# Mutating an antibody Fv against UPF0250 protein IL0958

The target was UPF0250 protein IL0958 from Idiomarina loihiensis: MQKTRFDELVDFPCHFTFKVMGVASDSLPDQVVEVLQEHAPGDYSPSVKPSSKGNYHSISVAVRVESQQHIEILYRSLSDIEDVRYVL

The starting Fv, numbered sequentially along each chain, was: VH: QVQLVQSGAEVKKPGASVKVSCKASGYSLLVLSIHWVRQAPGQGLEWMGRIRFYDSSTKYAPRLQDRVTMTRDTSTSTVYMELSSLRSEDTAVYYCARREFKSLGYWGQGTTVTVSS VL: DVVMTQSPLSLPVTLGQPASISCKSSQSLLDEFGRNLLNWFQQRPGQSPRRLIYWNYILDSGVPDRFSGSGSGTDFTLKISRVEAEDVGVYYCMQSLQLPLTFGQGTRLEIK

Computed backbone of the complex, before any changes:
């Protein structure tokens, strides 16, 4: 059975992957999860990839989102983490 | 809801120190950053510095950096601002405020410090 | 330091009429994401400051929509579409692009 394309099936709720780029820190993934718990409670296992020089980490996390407004709140909140440079 | 509750009013003599507390509740500790802002009677607002609760990292206004110290106590979710070598021009209301969205989103009730000879 | 200049410093208004407060910065307040890091606060007599607007145009929770922000870069305006008695107080702009955070001198809004 061929899997149906995401864009043909999904309104909200859906899973949205945020990519958070920030200054390398052992606490940064935990800060990301804590922000997520405020607006999207759940169990999270973010994946962490260091930059080539190791000064920055890219943190990826899939989040169940209920609306466009929910995505926007999460984006603003994740971007507000002091050591975060940007969120995709 | 986030709340910031400050310690009570203080009267000090010139040359003394004052330590004002700001207790935070209803917040995420790992991302808490507290700024201190003061307001002399009939005057505008002056930023004093900020402390990041997670690692105690501080930045101070250059005009005050010789006299201001900010600290935190993780067990009580409290930050402190201490100003030493007090002068009459340090008479002001001292506010703590929480950083939110690259702004100051929540403000404490203020602490009046009076420095009188 | 970024210098913030407000005008007017005193603003008497008639109830129900519009009001505008200007804030100018000594340098652009645009960040690398195109946000204007300009904030507006209201301080009612005897109270702590209250945030009205952040990022120039985003209304804080619980702030009436008769308040709005406009402008960009170095020139910003706070507008009140219809002044109410509860709007009496001092209004401050603040830049949050860089430390030290700096405030305008304040604009005292009074009902005439």
């Amino acid at each position: 059975m061929q899997k149906t394309r995401f864009d043909e099936l999904v309104d909200f709720p859906c899973h949205f992957t945020f990519k958070v780029m920030g200054v390398a820190s052992d606490s940064l993934p935990d800060q990301v999860v804590e922000v997520l718990q405020e607006h999207a409670p759940g169990d999270y296992s973010p994946s962490v990839k260091p930059s080539s020089k190791g000064n920055y980490h890219s943190i990826s996390v899939a989040v169940r989102v209920e609306s466009q407004q929910h995505i926007e709140i999460l984006y603003r909140s994740l971007s507000d983490i002091e050591d975060v440079r940007y969120v995709l | 809801q986030v709340q910031l509750v400050q310690s009570g009013a203080e009267v000090k003599k010139p040359g003394a120190s004052v330590k004002v507390s700001c207790k935070a509740s209803g917040y995420s500790l790992l991302v808490l950053s507290i700024h201190w802002v003061r307001q002399a009677p009939g005057q505008g607002l002056e930023w004093m510095g900020r402390i990041r609760f997670y690692d105690s990292s501080t930045k101070y206004a250059p005009r005050l950096q010789d006299r201001v110290t900010m600290t935190r106590d993780t067990s009580t979710s409290t930050v402190y601002m201490e100003l030493s070598s007090l002068r009459s021009e340090d008479t002001a209301v001292y506010y703590c405020a929480r950083r939110e969205f690259k702004s100051l989103g929540y403000w404490g009730q203020g602490t009046t410090v009076t420095v009188s000879s | 330091d970024v210098v913030m200049t407000q005008s007017p410093l005193s603003l008497p208004v008639t109830l129900g009429q519009p009001a505008s407060i200007s804030c100018k910065s000594s340098q652009s307040l645009l960040d690398e994401f195109g946000r204007n890091l300009l904030n507006w606060f209201q301080q009612r007599p005897g109270q702590s400051p209250r945030r009205l607007i952040y990022w120039n145009y985003i209304l804080d929770s619980g702030v009436p929509d008769r308040f709005s922000g406009s402008g960009s870069g170095t020139d910003f305006t706070l507008k009140i579409s219809r002044v109410e008695a509860e709007d009496v107080g001092v209004y401050y702009c603040m830049q949050s692009l860089q430390l030290p955070l700096t405030f305008g001198q304040g604009t005292r809004l009074e009902i005439k």

Every structure and effect on binding here was computed, not measured.

## The VH loops and the acidic patch

Step 1 put tryptophan in place of VH Val31, asparagine in place of VH Arg50 and aspartate in place of VH Phe101. The variant was predicted to bind far less tightly than its parent, the starting design, and could not be placed reliably. Removing Arg50's salt bridge to target Glu82 and adding an acid near target Asp80 were both plausible causes.

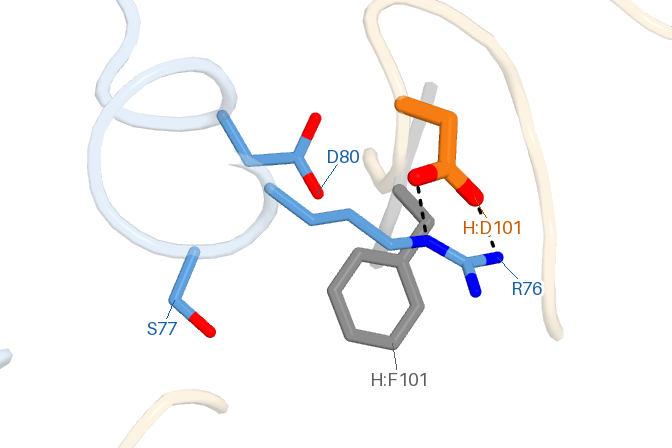
Aspartate in place of VH Phe101 near target Arg76, Ser77 and Asp80, with the old side chain gray, the new orange and the target blue. Each close-up shows one of several predicted models, with close polar atoms joined by dashes; the description keeps to bonds found in a majority of the models.

In step 2, histidine in place of VH Leu29 and glutamine in place of VL Tyr54 loosened the predicted hold. The leucine had made no lasting contact and the tyrosine only grazed target Arg76. With the new orientation uncertain, the loss went unexplained.

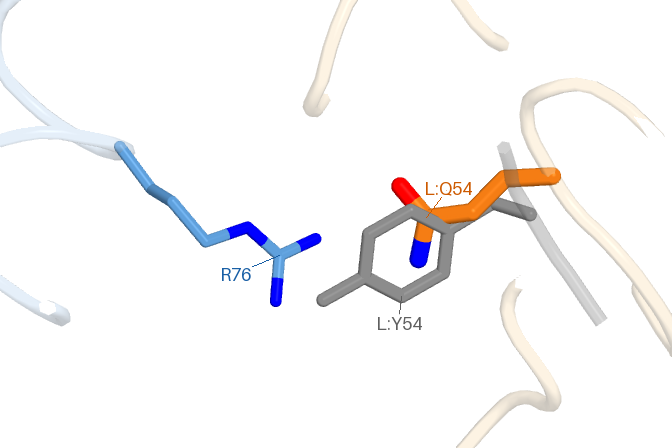
Glutamine in place of VL Tyr54, beside target Arg76.

Step 3 put threonine in place of VH Val31, methionine in place of VH Phe101, phenylalanine in place of VH Lys102 and aspartate in place of VL Glu32. Modelled binding improved slightly, making this the parent. The Fv shifted: VH Met101 lay against target Tyr75 and Arg76, VH Phe102 against target Val84 and Arg85, and VL Asp32 hydrogen-bonded to target Tyr56. Removing a positive charge near Arg85 may have helped, though no mutation was isolated.

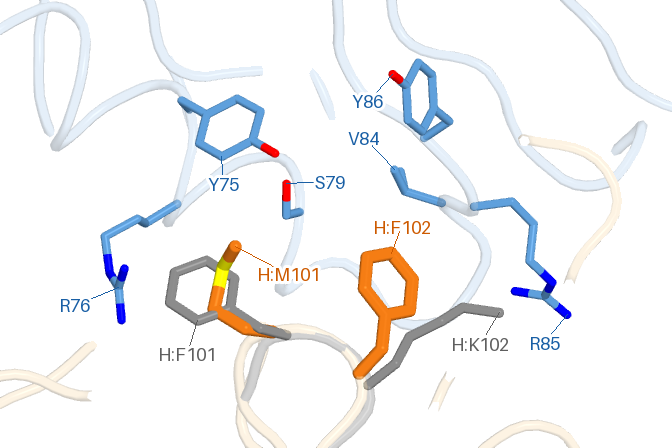
Methionine and phenylalanine in place of VH Phe101 and Lys102 near target Tyr75 and Arg85, with the old binder overlaid on the new pose.

Step 4, with lysine in place of VH Arg52, alanine in place of VH Thr58 and glutamine in place of VL Arg35, was neutral for predicted binding and was not kept. Lysine preserved the salt bridge to target Asp83, suggesting that either basic side chain could serve.

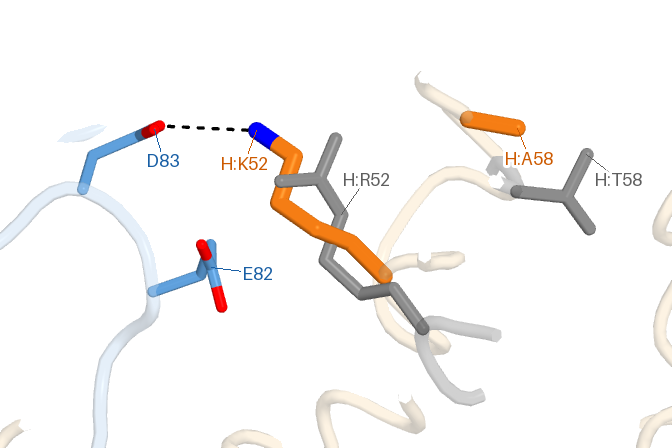
Lysine and alanine in place of VH Arg52 and Thr58, with target Glu82 and Asp83.

Step 5 put histidine in place of VH Arg52, tyrosine in place of VH Arg98 and glutamine in place of VL Tyr54. The prediction was a large loss in affinity, with no dependable placement. The arginines had paired with target Asp83 and Asp80, so lost charge complementarity was a likely cause, though VL Tyr54 had also hydrogen-bonded to target Arg76.

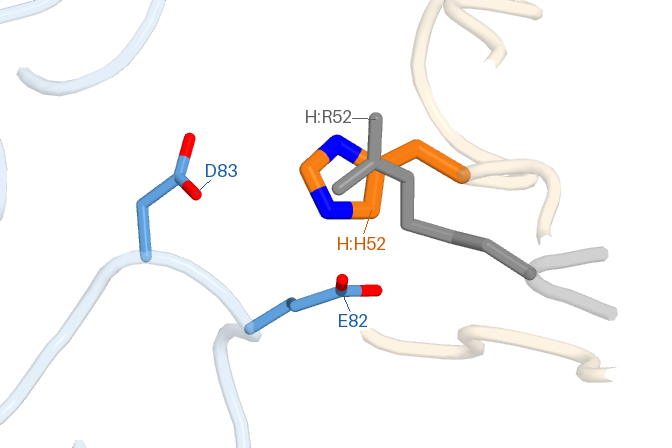
Histidine in place of VH Arg52, beside target Glu82 and Asp83.

With glutamate in place of VH Ser57 and alanine in place of VH Thr58, the step 6 variant was computed to engage slightly more strongly and became the parent. Neither position touched the target consistently before or after, so the contacts did not explain the gain.

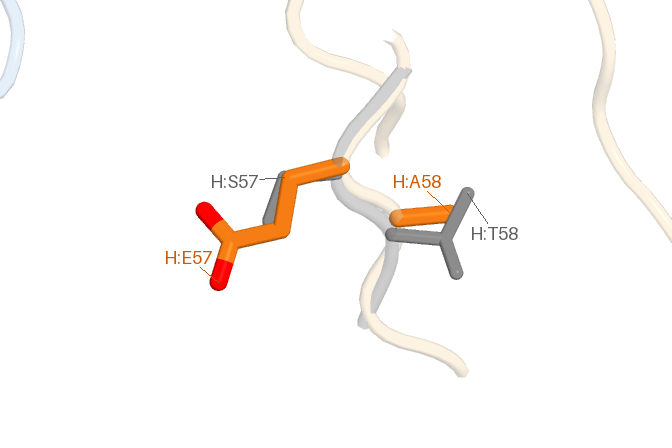
Glutamate and alanine in place of VH Ser57 and Thr58, with no target residue close enough to draw.

## CDR-H3 and the neighbouring loops

Step 7 put glutamine in place of VH Glu100 and lysine in place of VH Phe102. This variant was predicted to bind less tightly than the parent. Glutamine gave up a salt bridge to target Arg76. Lysine bonded to the backbone of target Val84 but brought its charge close to target Arg85, probably a repulsive pairing.

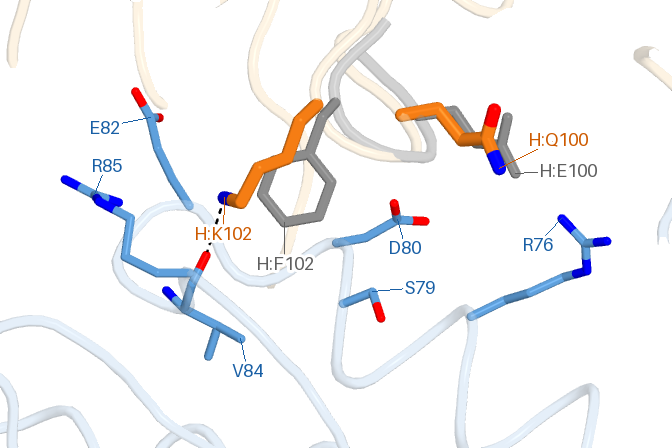
Glutamine and lysine in place of VH Glu100 and Phe102, near target Arg76, Asp80 and Arg85.

In step 8, histidine in place of VH Arg50 and tyrosine in place of VL Arg35 left the modelled hold far looser, and the orientation unresolved. Histidine, shorter and mostly neutral, presumably could not replace the salt bridge to target Glu82. VL Arg35's hydrogen bond to the backbone of target Arg85 may also have mattered.

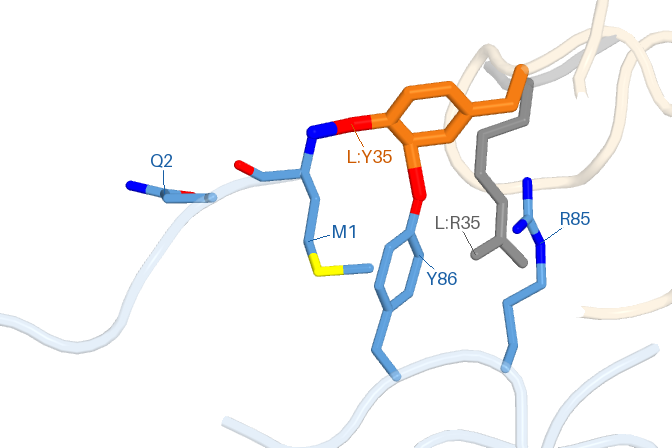
Tyrosine in place of VL Arg35 near target Met1, Arg85 and Tyr86, with the old binder overlaid on the new pose.

In step 9, arginine in place of VH Ser33 and leucine in place of VH Arg99 diminished predicted binding. The new arginine paired with target Glu82 and bonded to the backbone of target Asp80, which the leucine only brushed. Positive charge on a neighbouring loop apparently could not stand in for VH Arg99.

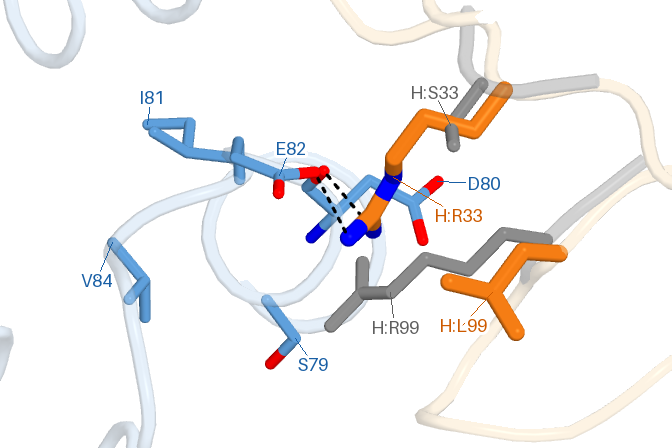
Arginine and leucine in place of VH Ser33 and Arg99, near target Asp80 and Glu82.

Step 10, with alanine in place of VH Leu32 and leucine in place of VH Phe102, was neutral for computed binding. VH position 32 stayed off the interface. The new leucine lost most of the ring's packing against target Val84 and Arg85, suggesting that an aromatic was optional there.

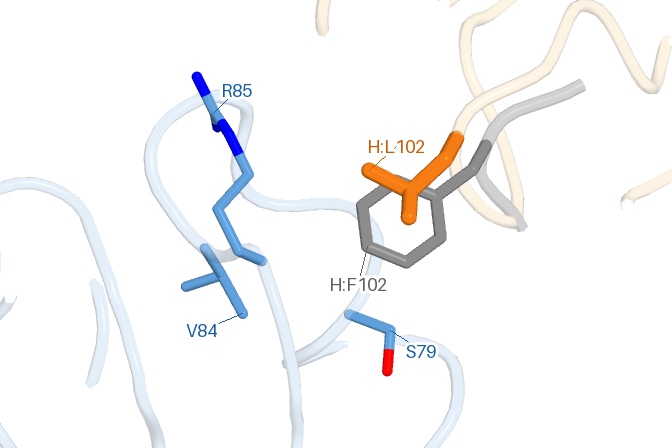
Leucine in place of VH Phe102, near target Ser79, Val84 and Arg85.

Step 11 put histidine in place of VH Arg50, lysine in place of VH Met101 and isoleucine in place of VL Phe33. Expected affinity fell sharply, and no trustworthy complex emerged. Each mutation was suspect: target Glu82 lost an arginine partner, a positive charge went where methionine had met target Arg76, and a ring touching target Met21, Tyr56 and Tyr86 disappeared.

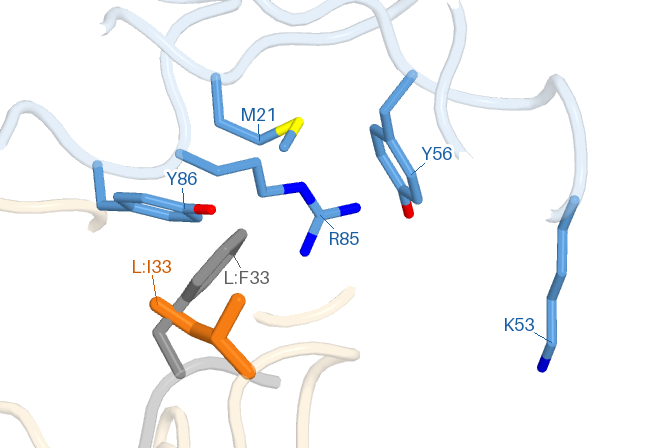
Isoleucine in place of VL Phe33, among target Met21, Tyr56, Arg85 and Tyr86.

Step 12 put lysine in place of VH Arg50, asparagine in place of VH Arg98, glutamine in place of VH Phe102 and isoleucine in place of VL Arg35. The variant was predicted to engage about as strongly as the parent, which stayed. Lysine kept the bridge to target Glu82, supporting a need for charge there. The bridge to target Asp80 vanished, perhaps offset by glutamine's new bond to the backbone of target Arg85.

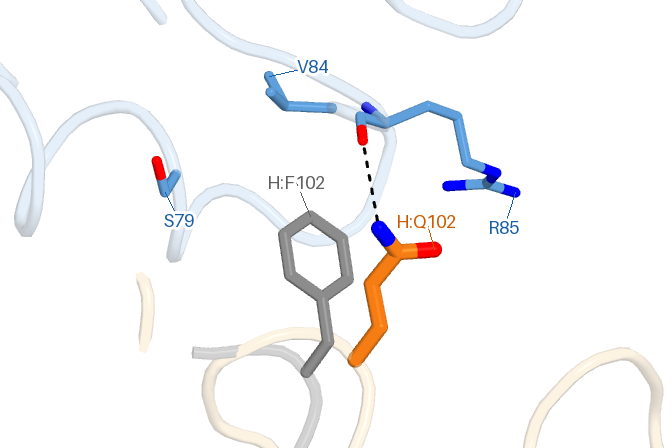
Glutamine in place of VH Phe102, near target Ser79, Val84 and Arg85.

## CDR-H1, CDR-H3 and the target helices

Step 13 put valine in place of VH Thr31, lysine in place of VH Arg52 and glutamine in place of VH Glu100. This variant was predicted to bind far more tightly and became the parent. Valine nestled against target Gln31, Glu34 and Ile81, while lysine bridged to target Asp83 where arginine had paired with Glu82. Glutamine sacrificed the bridge to target Arg76 but removed a negative charge beside target Asp80. Better packing and less repulsion may have combined; the lysine and glutamine had each appeared earlier without a gain.

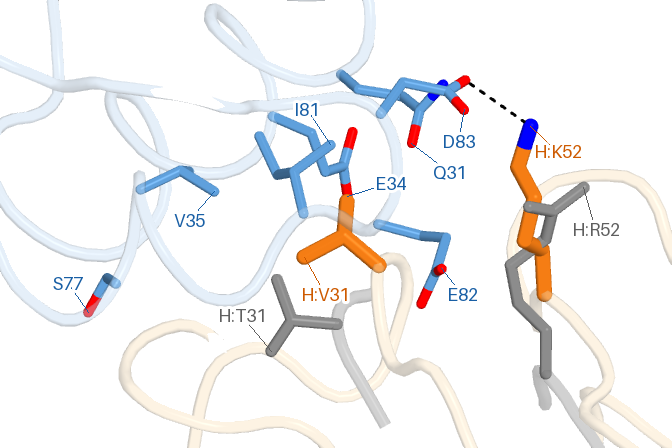
Valine and lysine in place of VH Thr31 and Arg52, near target Gln31, Ile81 and Asp83.

Step 14 put glycine in place of Ser28, phenylalanine in place of Leu29, arginine in place of Leu30 and threonine in place of Val31, all in VH. The modelled hold stayed about as it was. Glycine retained the main-chain bond to target Glu38, and threonine, similar in shape to valine, still met target Gln31 and Glu34.

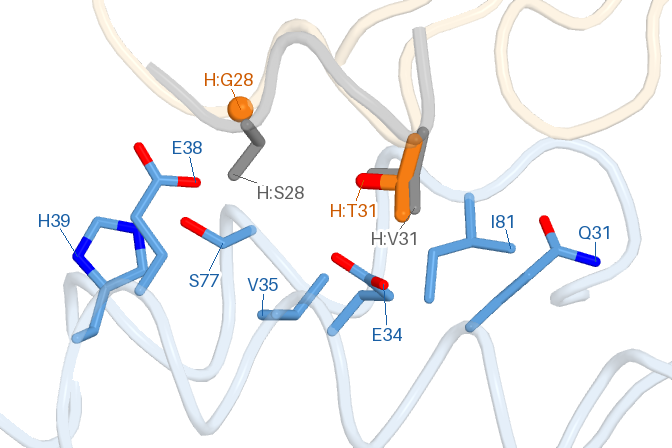
Glycine and threonine in place of VH Ser28 and Val31, near target Gln31, Glu34 and Glu38.

In step 15, arginine in place of VH Leu30, threonine in place of VH Val31 and glutamate in place of VH Gln100 conferred no real change in predicted binding. Salt bridges formed to target Glu34 and Arg76, but the like charge beside target Asp80 returned. Two mutations from step 13 were undone without net cost, cautioning against crediting either alone.

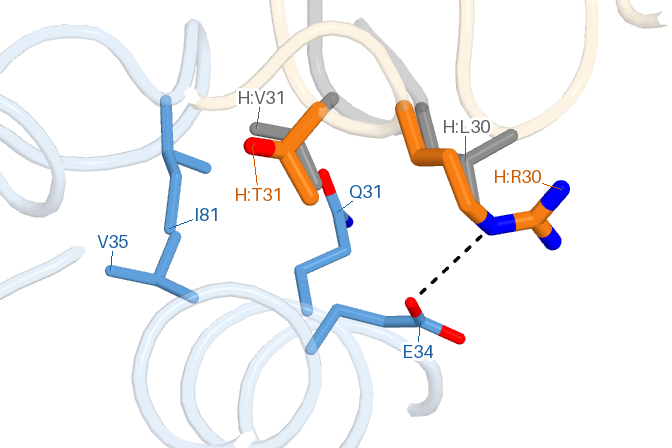
Arginine and threonine in place of VH Leu30 and Val31, near target Gln31 and Glu34.

Step 16 put asparagine in place of both VH Tyr27 and VH Tyr54, glutamine in place of VH Met101 and proline in place of VL Trp55. This hurt computed binding. VH Asn54 and Gln101 made new hydrogen bonds, but these apparently did not repay the lost packing, including that of VH Tyr27 against target His39 and Ser77.

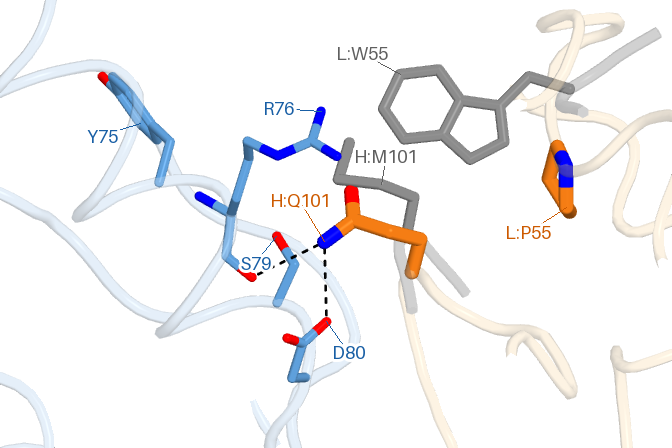
Glutamine and proline in place of VH Met101 and VL Trp55, near target Tyr75, Arg76 and Asp80.

Step 17 put alanine in place of Tyr27, histidine in place of Ser28, valine in place of Arg99 and isoleucine in place of Phe102, all in VH. The prediction was a loss in affinity. Histidine took over the tyrosine's target partners, but valine could not reproduce arginine's bonds to the target backbone at Ser79, Asp80, Ile81 and Val84. As in step 9, this implicated VH Arg99 without isolating it.

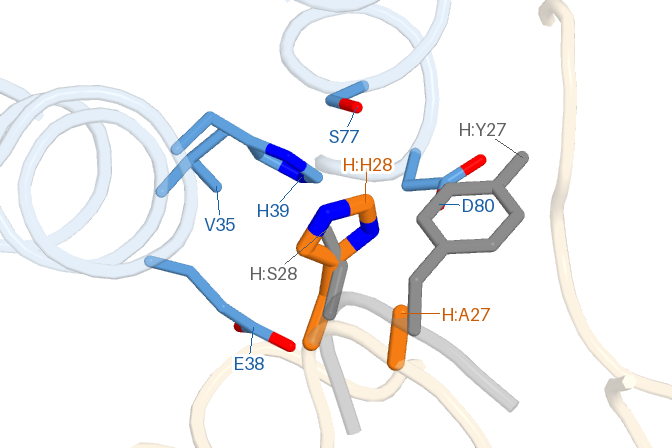
Alanine and histidine in place of VH Tyr27 and Ser28, near target Glu38, His39 and Asp80.

With glycine in place of VH Ser28, arginine in place of VH Leu30 and threonine in place of VH Val31, the step 18 variant was modelled to engage about as strongly as the parent. The new arginine bridged to target Glu34 while VH Arg99 lost its bridge to target Glu82, possibly an even trade.

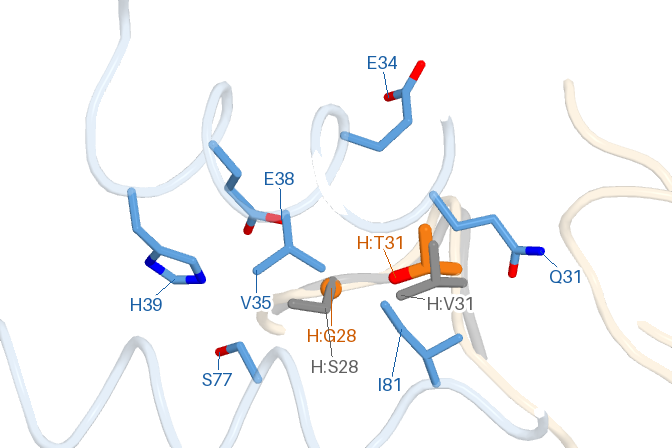
Glycine and threonine in place of VH Ser28 and Val31, near target Glu34, Val35 and Glu38.

## The whole interface

The best design came from step 13, retained mutations from steps 3 and 6, and was predicted to bind far better than the start, with moderate confidence in its interface: VH: QVQLVQSGAEVKKPGASVKVSCKASGYSLLVLSIHWVRQAPGQGLEWMGRIKFYDSEAKYAPRLQDRVTMTRDTSTSTVYMELSSLRSEDTAVYYCARRQMFSLGYWGQGTTVTVSS VL: DVVMTQSPLSLPVTLGQPASISCKSSQSLLDDFGRNLLNWFQQRPGQSPRRLIYWNYILDSGVPDRFSGSGSGTDFTLKISRVEAEDVGVYYCMQSLQLPLTFGQGTRLEIK

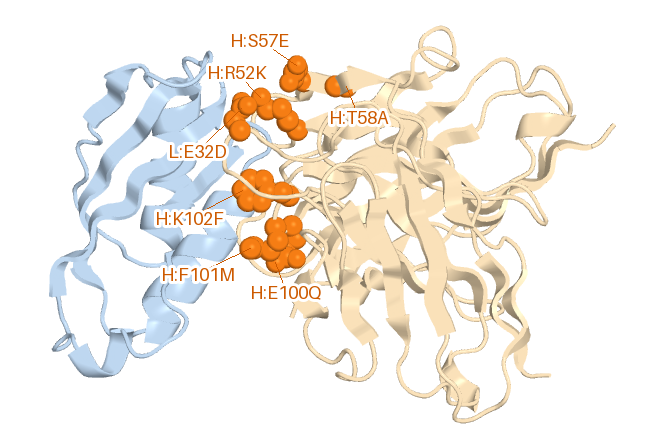
The final complex, target pale blue and binder pale orange, with side chains that differ from the start as orange spheres.

The predictions favored positive charge facing target Asp80, Glu82 and Asp83: arginine or lysine at VH 50 and 52, and arginine at VH 99 to reach the target backbone. Around that centre they favored bulky packing groups, with VH Tyr27 on target His39, VH Met101 on target Tyr75 and Arg76, and VL Phe33 on the target's strands. VH 28 and 30 were permissive, VH 31 accepted valine or threonine, and VH 102 accepted phenylalanine, leucine or glutamine.

They disfavored variants with histidine at VH 50 or 52, an aliphatic residue at VH 99, a charge at VH 101 or lysine at VH 102. Mutations always came in groups, so each preference remained an inference.